The starting design was a 67-residue, three-helix minibinder modelled against RNA polymerase subunit sigma-70 from Turicibacter, possibly a single domain of it.

Target sequence: MELEKVIQVVLTTDKQAYEQIIKRYYSSIYHYVYQQVGDVEVSKELCQDIFFEAYRSLKRYNSKKASFQTWLYKIANYRCIDYLRSKAYQQRTFDGEDELETLSESSDDALTRLIKEEKAQKINQLMRTCLKPKYERIMRYYFYADLSPQEIAILEKTSVKTIYTIIKRSLDKLKIALGGDCHE

Starting binder sequence: SEDEELDARFERLMGLLTPASQRVVRRKGRELARMYDQREARKLLFLYAKAVYYTAVVSGEVPFQDV

Folding the sequences together gives this model.
């Protein structure tokens, strides 16, 4: 069934048709969240919140402004940023055993993966601490979502040229911060 | 097609990565293939590889390109 017909069925006839929308988009939204949050159970909870908010807002979705995936990433991005702000407040610890499932690979490859994951987590933290809110939103879309700079421009109500400028400036700021501390 | 466009974007992205990063991405691809059908796993792997690439850009390992 075409997406727009499913949306109409959800809004008018059968709320349970919304499960088709969840099934279609859940994996993409979960991995978008997980790449930023790094915790399986928190990511599942955030996805539930994201799809609940999307359900509550479904009648406001306008396909002439953005694709459904683009609109859904906006909801996801705001929820992730809200969580990451509160997570820093609560000093969450990553002591999990996610590496147990990866121990079947060679120890050199496991170490390489761990080092890259730690760098990715540091950069994610730097987005919150070193970028102003609009720049943080744009960079999280750009790094983690399947959104073009043009789609990001629509969401942020900003020209595509300005989106590219923000991306370049933000990359430069993140590079400097990763080489040293960047605290406000 | 969308599948062919995604494949072309993925191959270009893989070509920008170091050999070590390529191995990390291929490992993830095998994990995703066990959890999802081929089309969905391909989309998820591209997003993962993109995050790996931009992490490498910020780390100074590779030059920036829009992917």

Binder helix 3 ran from the target's S27 and H31 to a largely hydrophobic surface around its I123, F143 and L174. Helix 2 faced the target's charged E105, D109, R113 and K116, helix 1 reached target D146, and the binder's tail lay by target Y142 and Y164. All structures and binding effects described here were inferred by computation, and none was observed experimentally. Each mutant was built on, and compared with, the working design, meaning the best one up to that point.

The first mutant combined L44->Y and Y54->V in helix 3. L44 had rested against target S27 and H31, while Y54 had hydrogen-bonded to target Y142 and leaned on both it and F143. With the pair introduced, the predicted verdict for binding was essentially no change, and neither was kept. Y44 added hydrogen bonds to target S27 and S28, and V54 touched only F143. Gains at one site may have offset losses at the other.

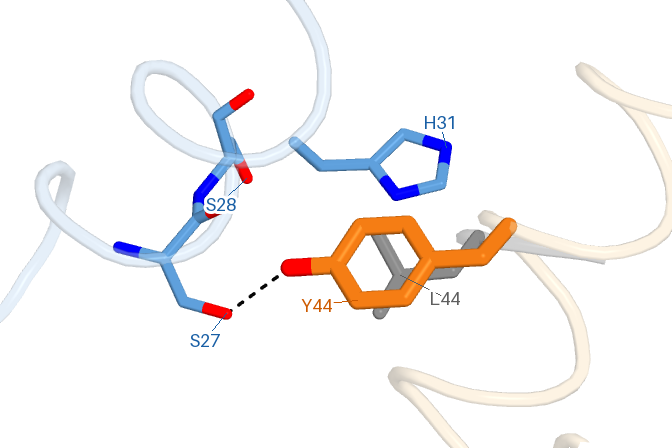
L44->Y beside target S27, S28 and H31, with the old side chain in gray, the new one in orange and target residues in blue. The close-ups each come from a single predicted structure, whose polar contacts are dashed; a bond that most other predictions lack is treated as absent in the text.

F64->M and D66->E came together in the tail. F64 had sat against target Y142 and L171, and D66 had hydrogen-bonded to target Y142 and Y164. This mutant's predicted affinity sank far below the working design's. It could not be placed reliably on the target. Losing a rigid ring or lengthening the acid could each have unsettled the tail, and the two effects could not be separated.

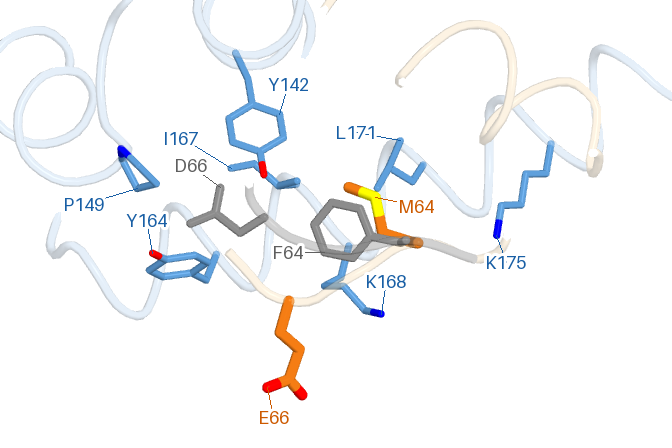
F64->M and D66->E, laid onto the earlier pose, near target Y142, Y164 and L171.

K50->M changed a helix 3 lysine that had hydrogen-bonded to the backbone of target Y142 and A145. Basically, it pushed predicted binding steeply downward, leaving no trustworthy model of the complex. Methionine has much of lysine's reach but no amino group to offer backbone carbonyls, so that polar tip probably mattered.

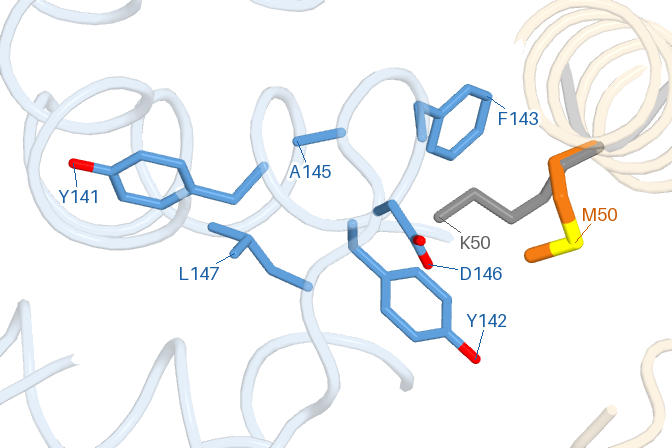
K50->M, laid onto the earlier pose, near target Y142, A145 and D146.

R9->W replaced the helix 1 arginine that had formed a salt bridge with target D146. Introducing it greatly lowered the computed affinity, and the binder's position became uncertain. A bulky, neutral indole cannot pair with aspartate as arginine does, which likely cost helix 1 its hold on the target.

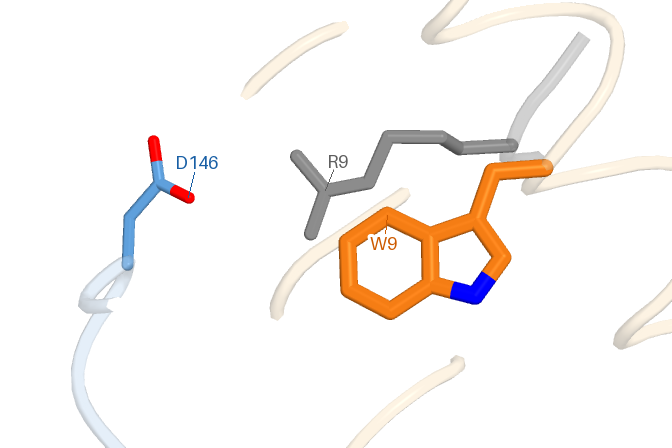
R9->W near target D146.

L44->Y was tried again, now with L47->D. In helix 3, L44 had contacted target S27 and H31, and L47 had lain against target D146. With both introduced, the predicted verdict was severe impairment, and no dependable binding arrangement emerged. Since Y44 had been tolerated in another pairing, suspicion fell on D47, whose negative charge could repel D146, although it was never tested alone.

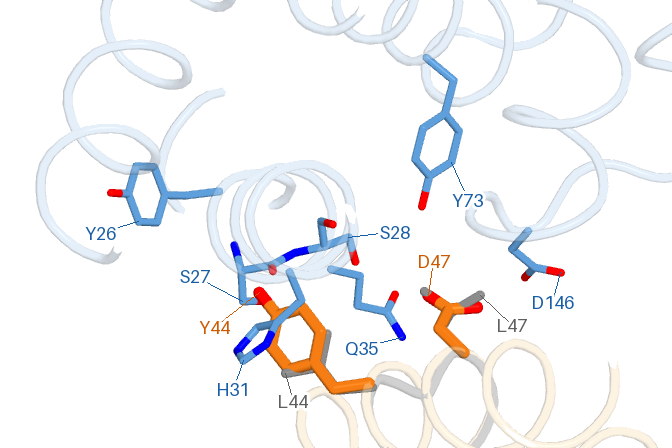
L47->D and L44->Y, laid onto the earlier pose, near target S27, H31 and D146.

The next mutant paired R27->K in helix 2 with V58->A in helix 3. R27 had hydrogen-bonded to target S104 and formed a salt bridge with E105, while lying near the like-charged R113. V58 had nestled among target I123, F143, L174 and K175. The mutant's predicted affinity fell below the working design's. The binder was modelled in a different pose, with A58 against target Y26 and Y30, and K27 making no lasting contact. Either a weaker polar attachment or reduced hydrophobic bulk could have released the original pose.

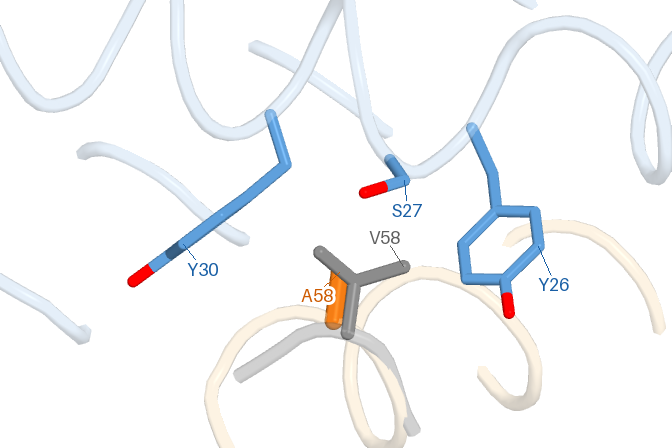
V58->A near target Y26, S27 and Y30, with the old binder laid onto the new pose.

V58->Q altered only that valine, seated against target I123, F143, L174 and K175. Basically, it drove predicted binding a long way down, and no convincing complex was found. Burying a polar amide among mostly nonpolar groups is costly. Taken with the alanine mutant, this suggested a need for a hydrophobic side chain of adequate size.

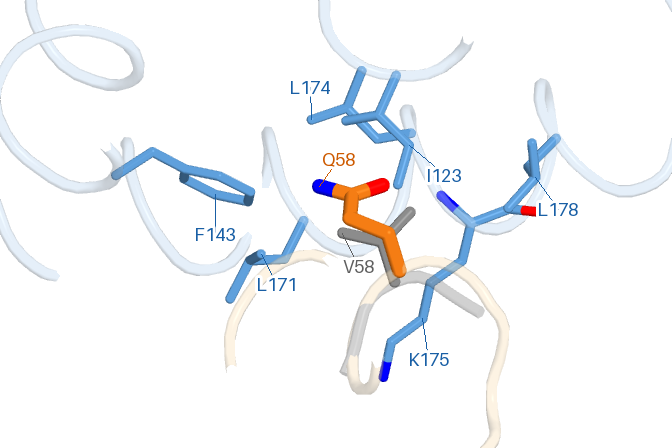
V58->Q, laid onto the earlier pose, near target I123, F143, L174 and K175.

V57->L enlarged the neighbouring helix 3 residue, which had only grazed target K175. Introducing it sharply lowered the predicted affinity. L57 reached target L171, but the binder lost the salt bridge from its E31 to target R113 and the hydrogen bond from its D66 to target Y142. The extra bulk may have nudged the binder out of register, though these changes hardly explained so large a drop.

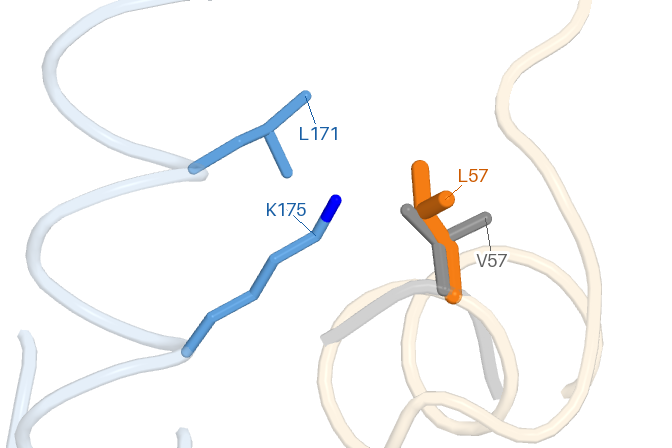
V57->L beside target L171 and K175.

T18->Q and D66->M changed a loop residue that had brushed target K116 and the tail aspartate that had hydrogen-bonded to target Y142 and Y164. With these in place, the computed verdict for binding was little change, and the working design stood. Q18 found no consistent partner. M66 lay against target Y142, P149 and Y164, and binder V57 and F64 picked up target L171 and I167, respectively. Nonpolar contact apparently could stand in for the aspartate's hydrogen bonds.

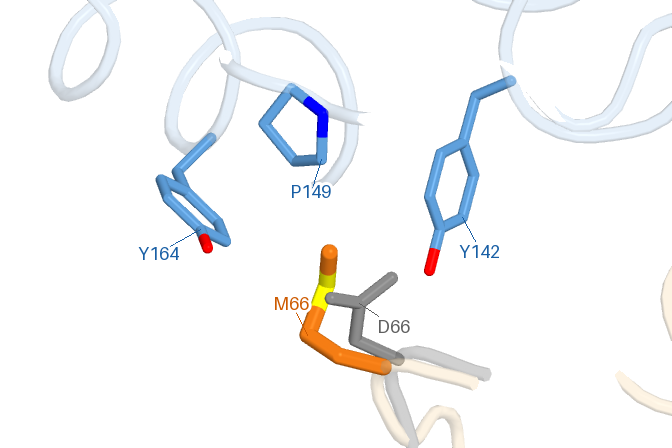
D66->M beside target Y142, P149 and Y164.

S21->G and E61->Q were made together. S21, in helix 2, had hydrogen-bonded to target K116, and the loop residue E61 had formed salt bridges with target K116 and K119. The mutant's predicted affinity stayed about level with the working design's, and it was not adopted. Both new residues only skimmed K116. The original polar links were seemingly worth little, perhaps because water competes well for lysine side chains.

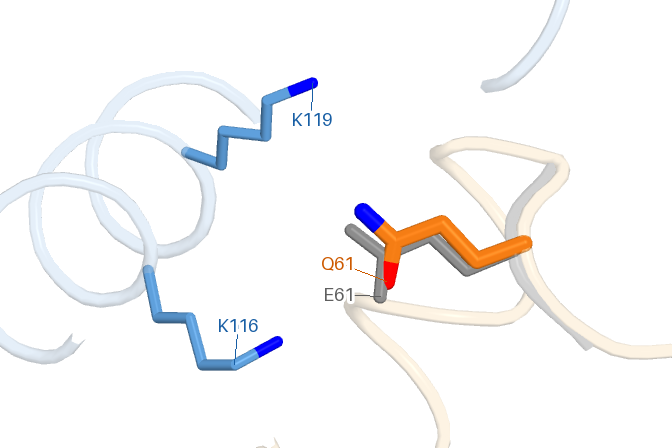
E61->Q beside target K116 and K119.

Y54->D replaced the helix 3 tyrosine that had hydrogen-bonded to target Y142 and lain against Y142 and F143. Basically, it sent predicted binding far downward, with no well-defined placement of the binder. Valine had been tolerated here alongside L44->Y, so a charge against an aromatic surface was a likelier culprit than loss of the ring.

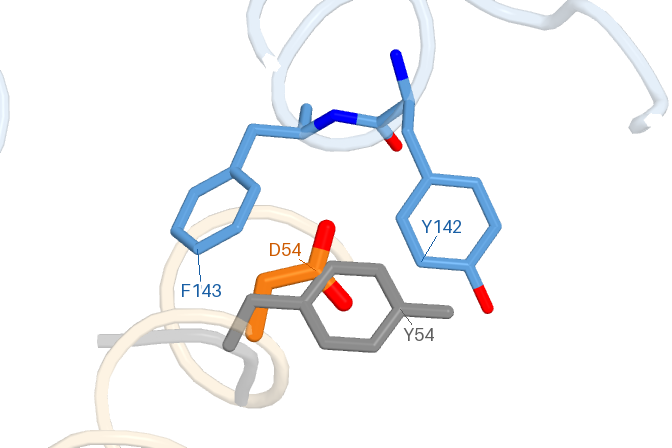
Y54->D, laid onto the earlier pose, near target Y142 and F143.

S21->E and V24->L were both in helix 2, where S21 had hydrogen-bonded to target K116 and V24 had touched target R113 and K116. Introducing them raised the predicted affinity, and this mutant became the working design. E21 lay along K116 and formed a salt bridge with it, while L24 kept the valine's partners. Binder R27 moved away from the like charge of target R113 and gained a hydrogen bond to the S104 backbone, although binder E31 lost its bridge to R113. Better charge pairing and fuller cover of the long basic side chains may both have helped, but neither mutation was isolated.

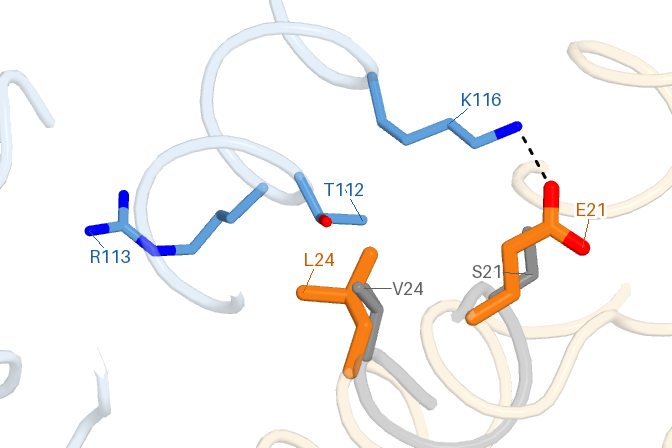
V24->L and S21->E beside target T112, R113 and K116.

On this new background, A56->Q lengthened a helix 3 residue that had made only glancing contact with target K116. With it introduced, the predicted verdict was impairment. Q56 engaged K116 no more closely, binder E61 lost its salt bridge to that lysine, and binder T55 shifted from target K119 to A120. The longer side chain may have disturbed its neighbours without adding a useful contact.

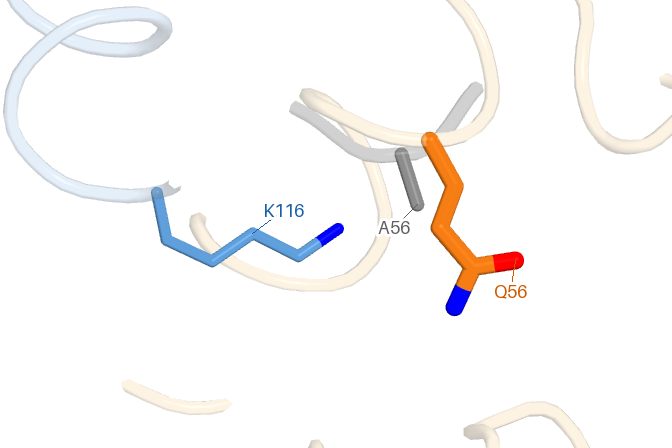
A56->Q beside target K116.

Y48->M changed a helix 3 tyrosine that had been in faint contact with target H31 and Q35. This mutant's expected affinity dropped below the working design's. M48 actually sat more closely against H31, while binder R27 lost its hydrogen bond to the target's S104 backbone. The local contacts did not account for the decline.

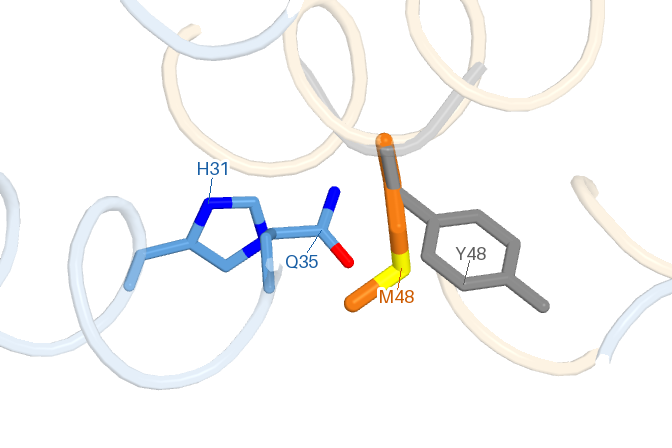
Y48->M beside target H31 and Q35.

Y48->I put a branched side chain in place of the same tyrosine, at the fringe of target H31 and Q35. Basically, it pushed computed binding heavily downward. I48 just reached Q35, and again the contacts explained little. Both replacements removed an aromatic ring, which might have been supporting the binder's own fold or the seating of helix 3.

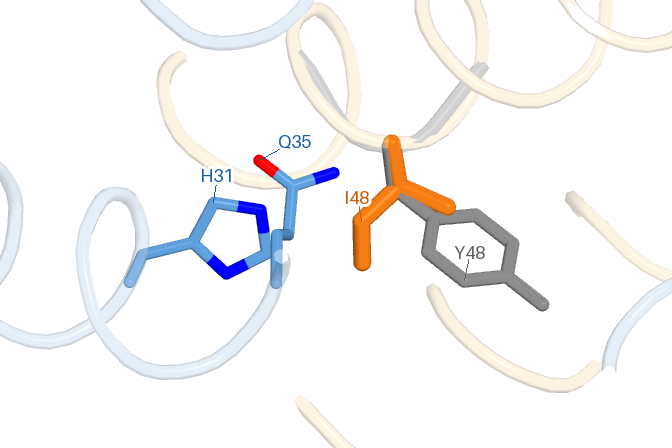
Y48->I beside target H31 and Q35.

Y54->F removed just the hydroxyl from the tyrosine that had hydrogen-bonded to target Y142 and rested on Y142 and F143. Introducing it raised the predicted affinity, and it was carried into the working design alongside E21 and L24. F54 settled into a pocket formed by target I123, M127, M139, F143, Y144, L171 and L174. Nearby, binder F46 gained contact with target D146 as L47 lost it, and binder Y48 closed on target H31. The hydroxyl had probably kept the ring out of this hydrophobic pocket, where it would have been costly to bury.

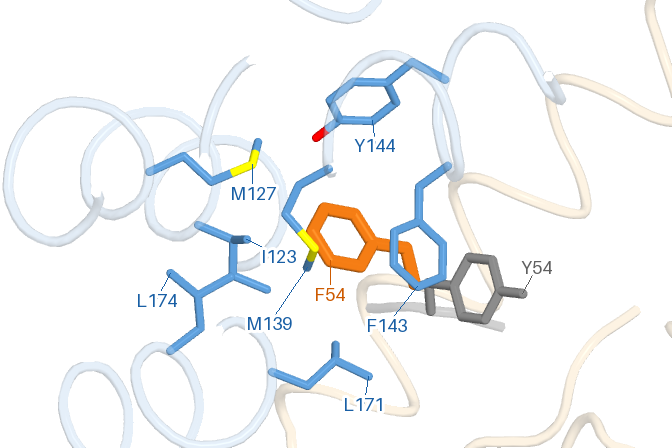
Y54->F among target I123, M127, M139, F143, Y144, L171 and L174.

K43->E and K50->A changed two lysines of helix 3. K43 had scarcely reached target S28. K50 by now lay against target Y142, F143 and D146, with a hydrogen bond to the Y142 backbone and a salt bridge to D146. With both introduced, the predicted verdict was major impairment, and the complex could not be modelled with any certainty. The earlier K50->M result pointed to loss of K50 as a sufficient cause, though the charge reversal at 43 may have contributed.

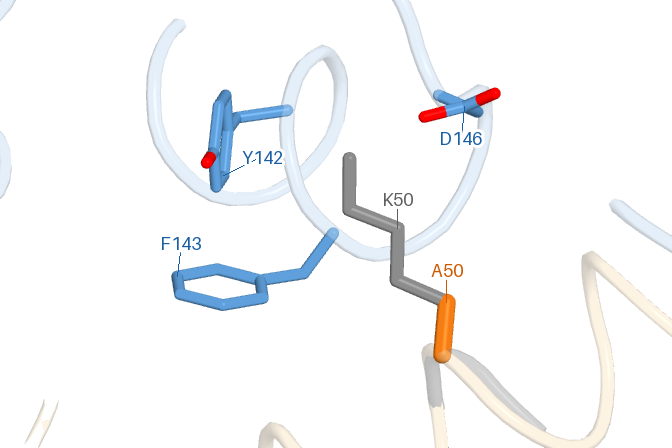
K50->A, laid onto the earlier pose, near target Y142, F143 and D146.

F54->D replaced the ring enclosed by target I123, M127, M139, F143, Y144, L171 and L174. The mutant's predicted affinity fell far beneath the working design's. D54 touched only F143, and binder K50 lost its salt bridge to target D146. As with Y54->D, a small charged group appeared ill suited to this nonpolar site, and here it also left the pocket unfilled.

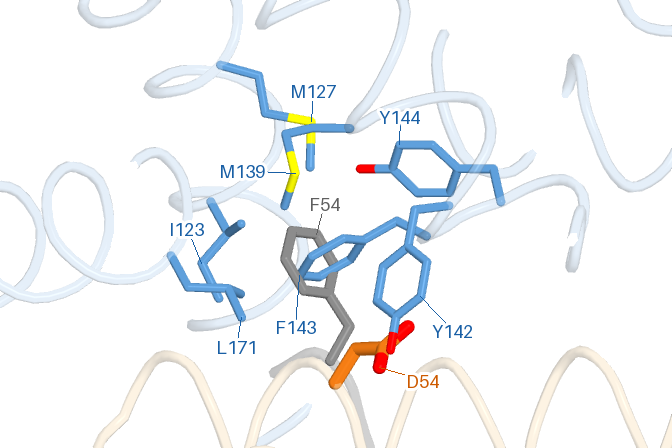
F54->D near target I123, M139, F143 and L171.

The best design overall carried S21->E, V24->L and Y54->F. Its predicted binding was far better than that of the starting design, and its interface was modelled with confidence.

Final binder sequence: SEDEELDARFERLMGLLTPAEQRLVRRKGRELARMYDQREARKLLFLYAKAVYFTAVVSGEVPFQDV

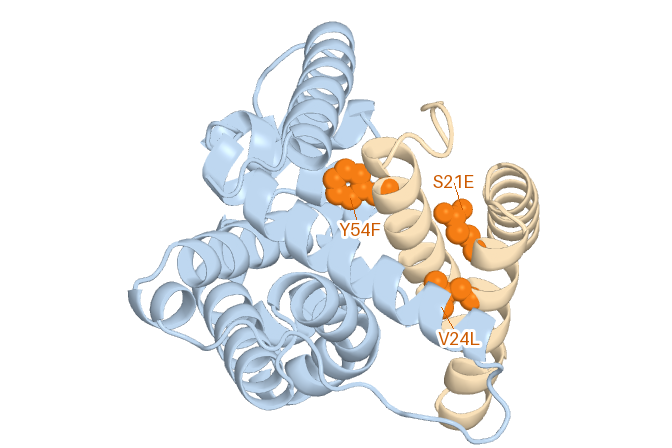
The whole final complex, with the target in pale blue, the binder in pale orange and the side chains that differ from the start as orange spheres.

For this target, the predictions favored an interface centred on binder helix 3. They favored phenylalanine at 54 to fill the pocket around target M127, M139 and F143, valine at 58 against target I123 and L174, and lysine at 50 to meet the target's Y142 backbone and D146. Arginine at 9 supplied another positive partner for D146. On helix 2, glutamate at 21 and leucine at 24 were favored as a pair against target K116 and R113. Tyrosine at 48, alanine at 56 and valine at 57 were best left alone despite their light initial contacts. L47, R27 and F64 also seemed worth keeping, though each was changed only alongside another mutation. Binder positions 18, 44, 61 and 66 looked more forgiving in some pairings.

The predictions argued against charge at 54, a polar side chain at 58, removing the positive charge at 9 or 50, adding bulk at 56 or 57 and, less certainly, placing an acid at 47 next to target D146.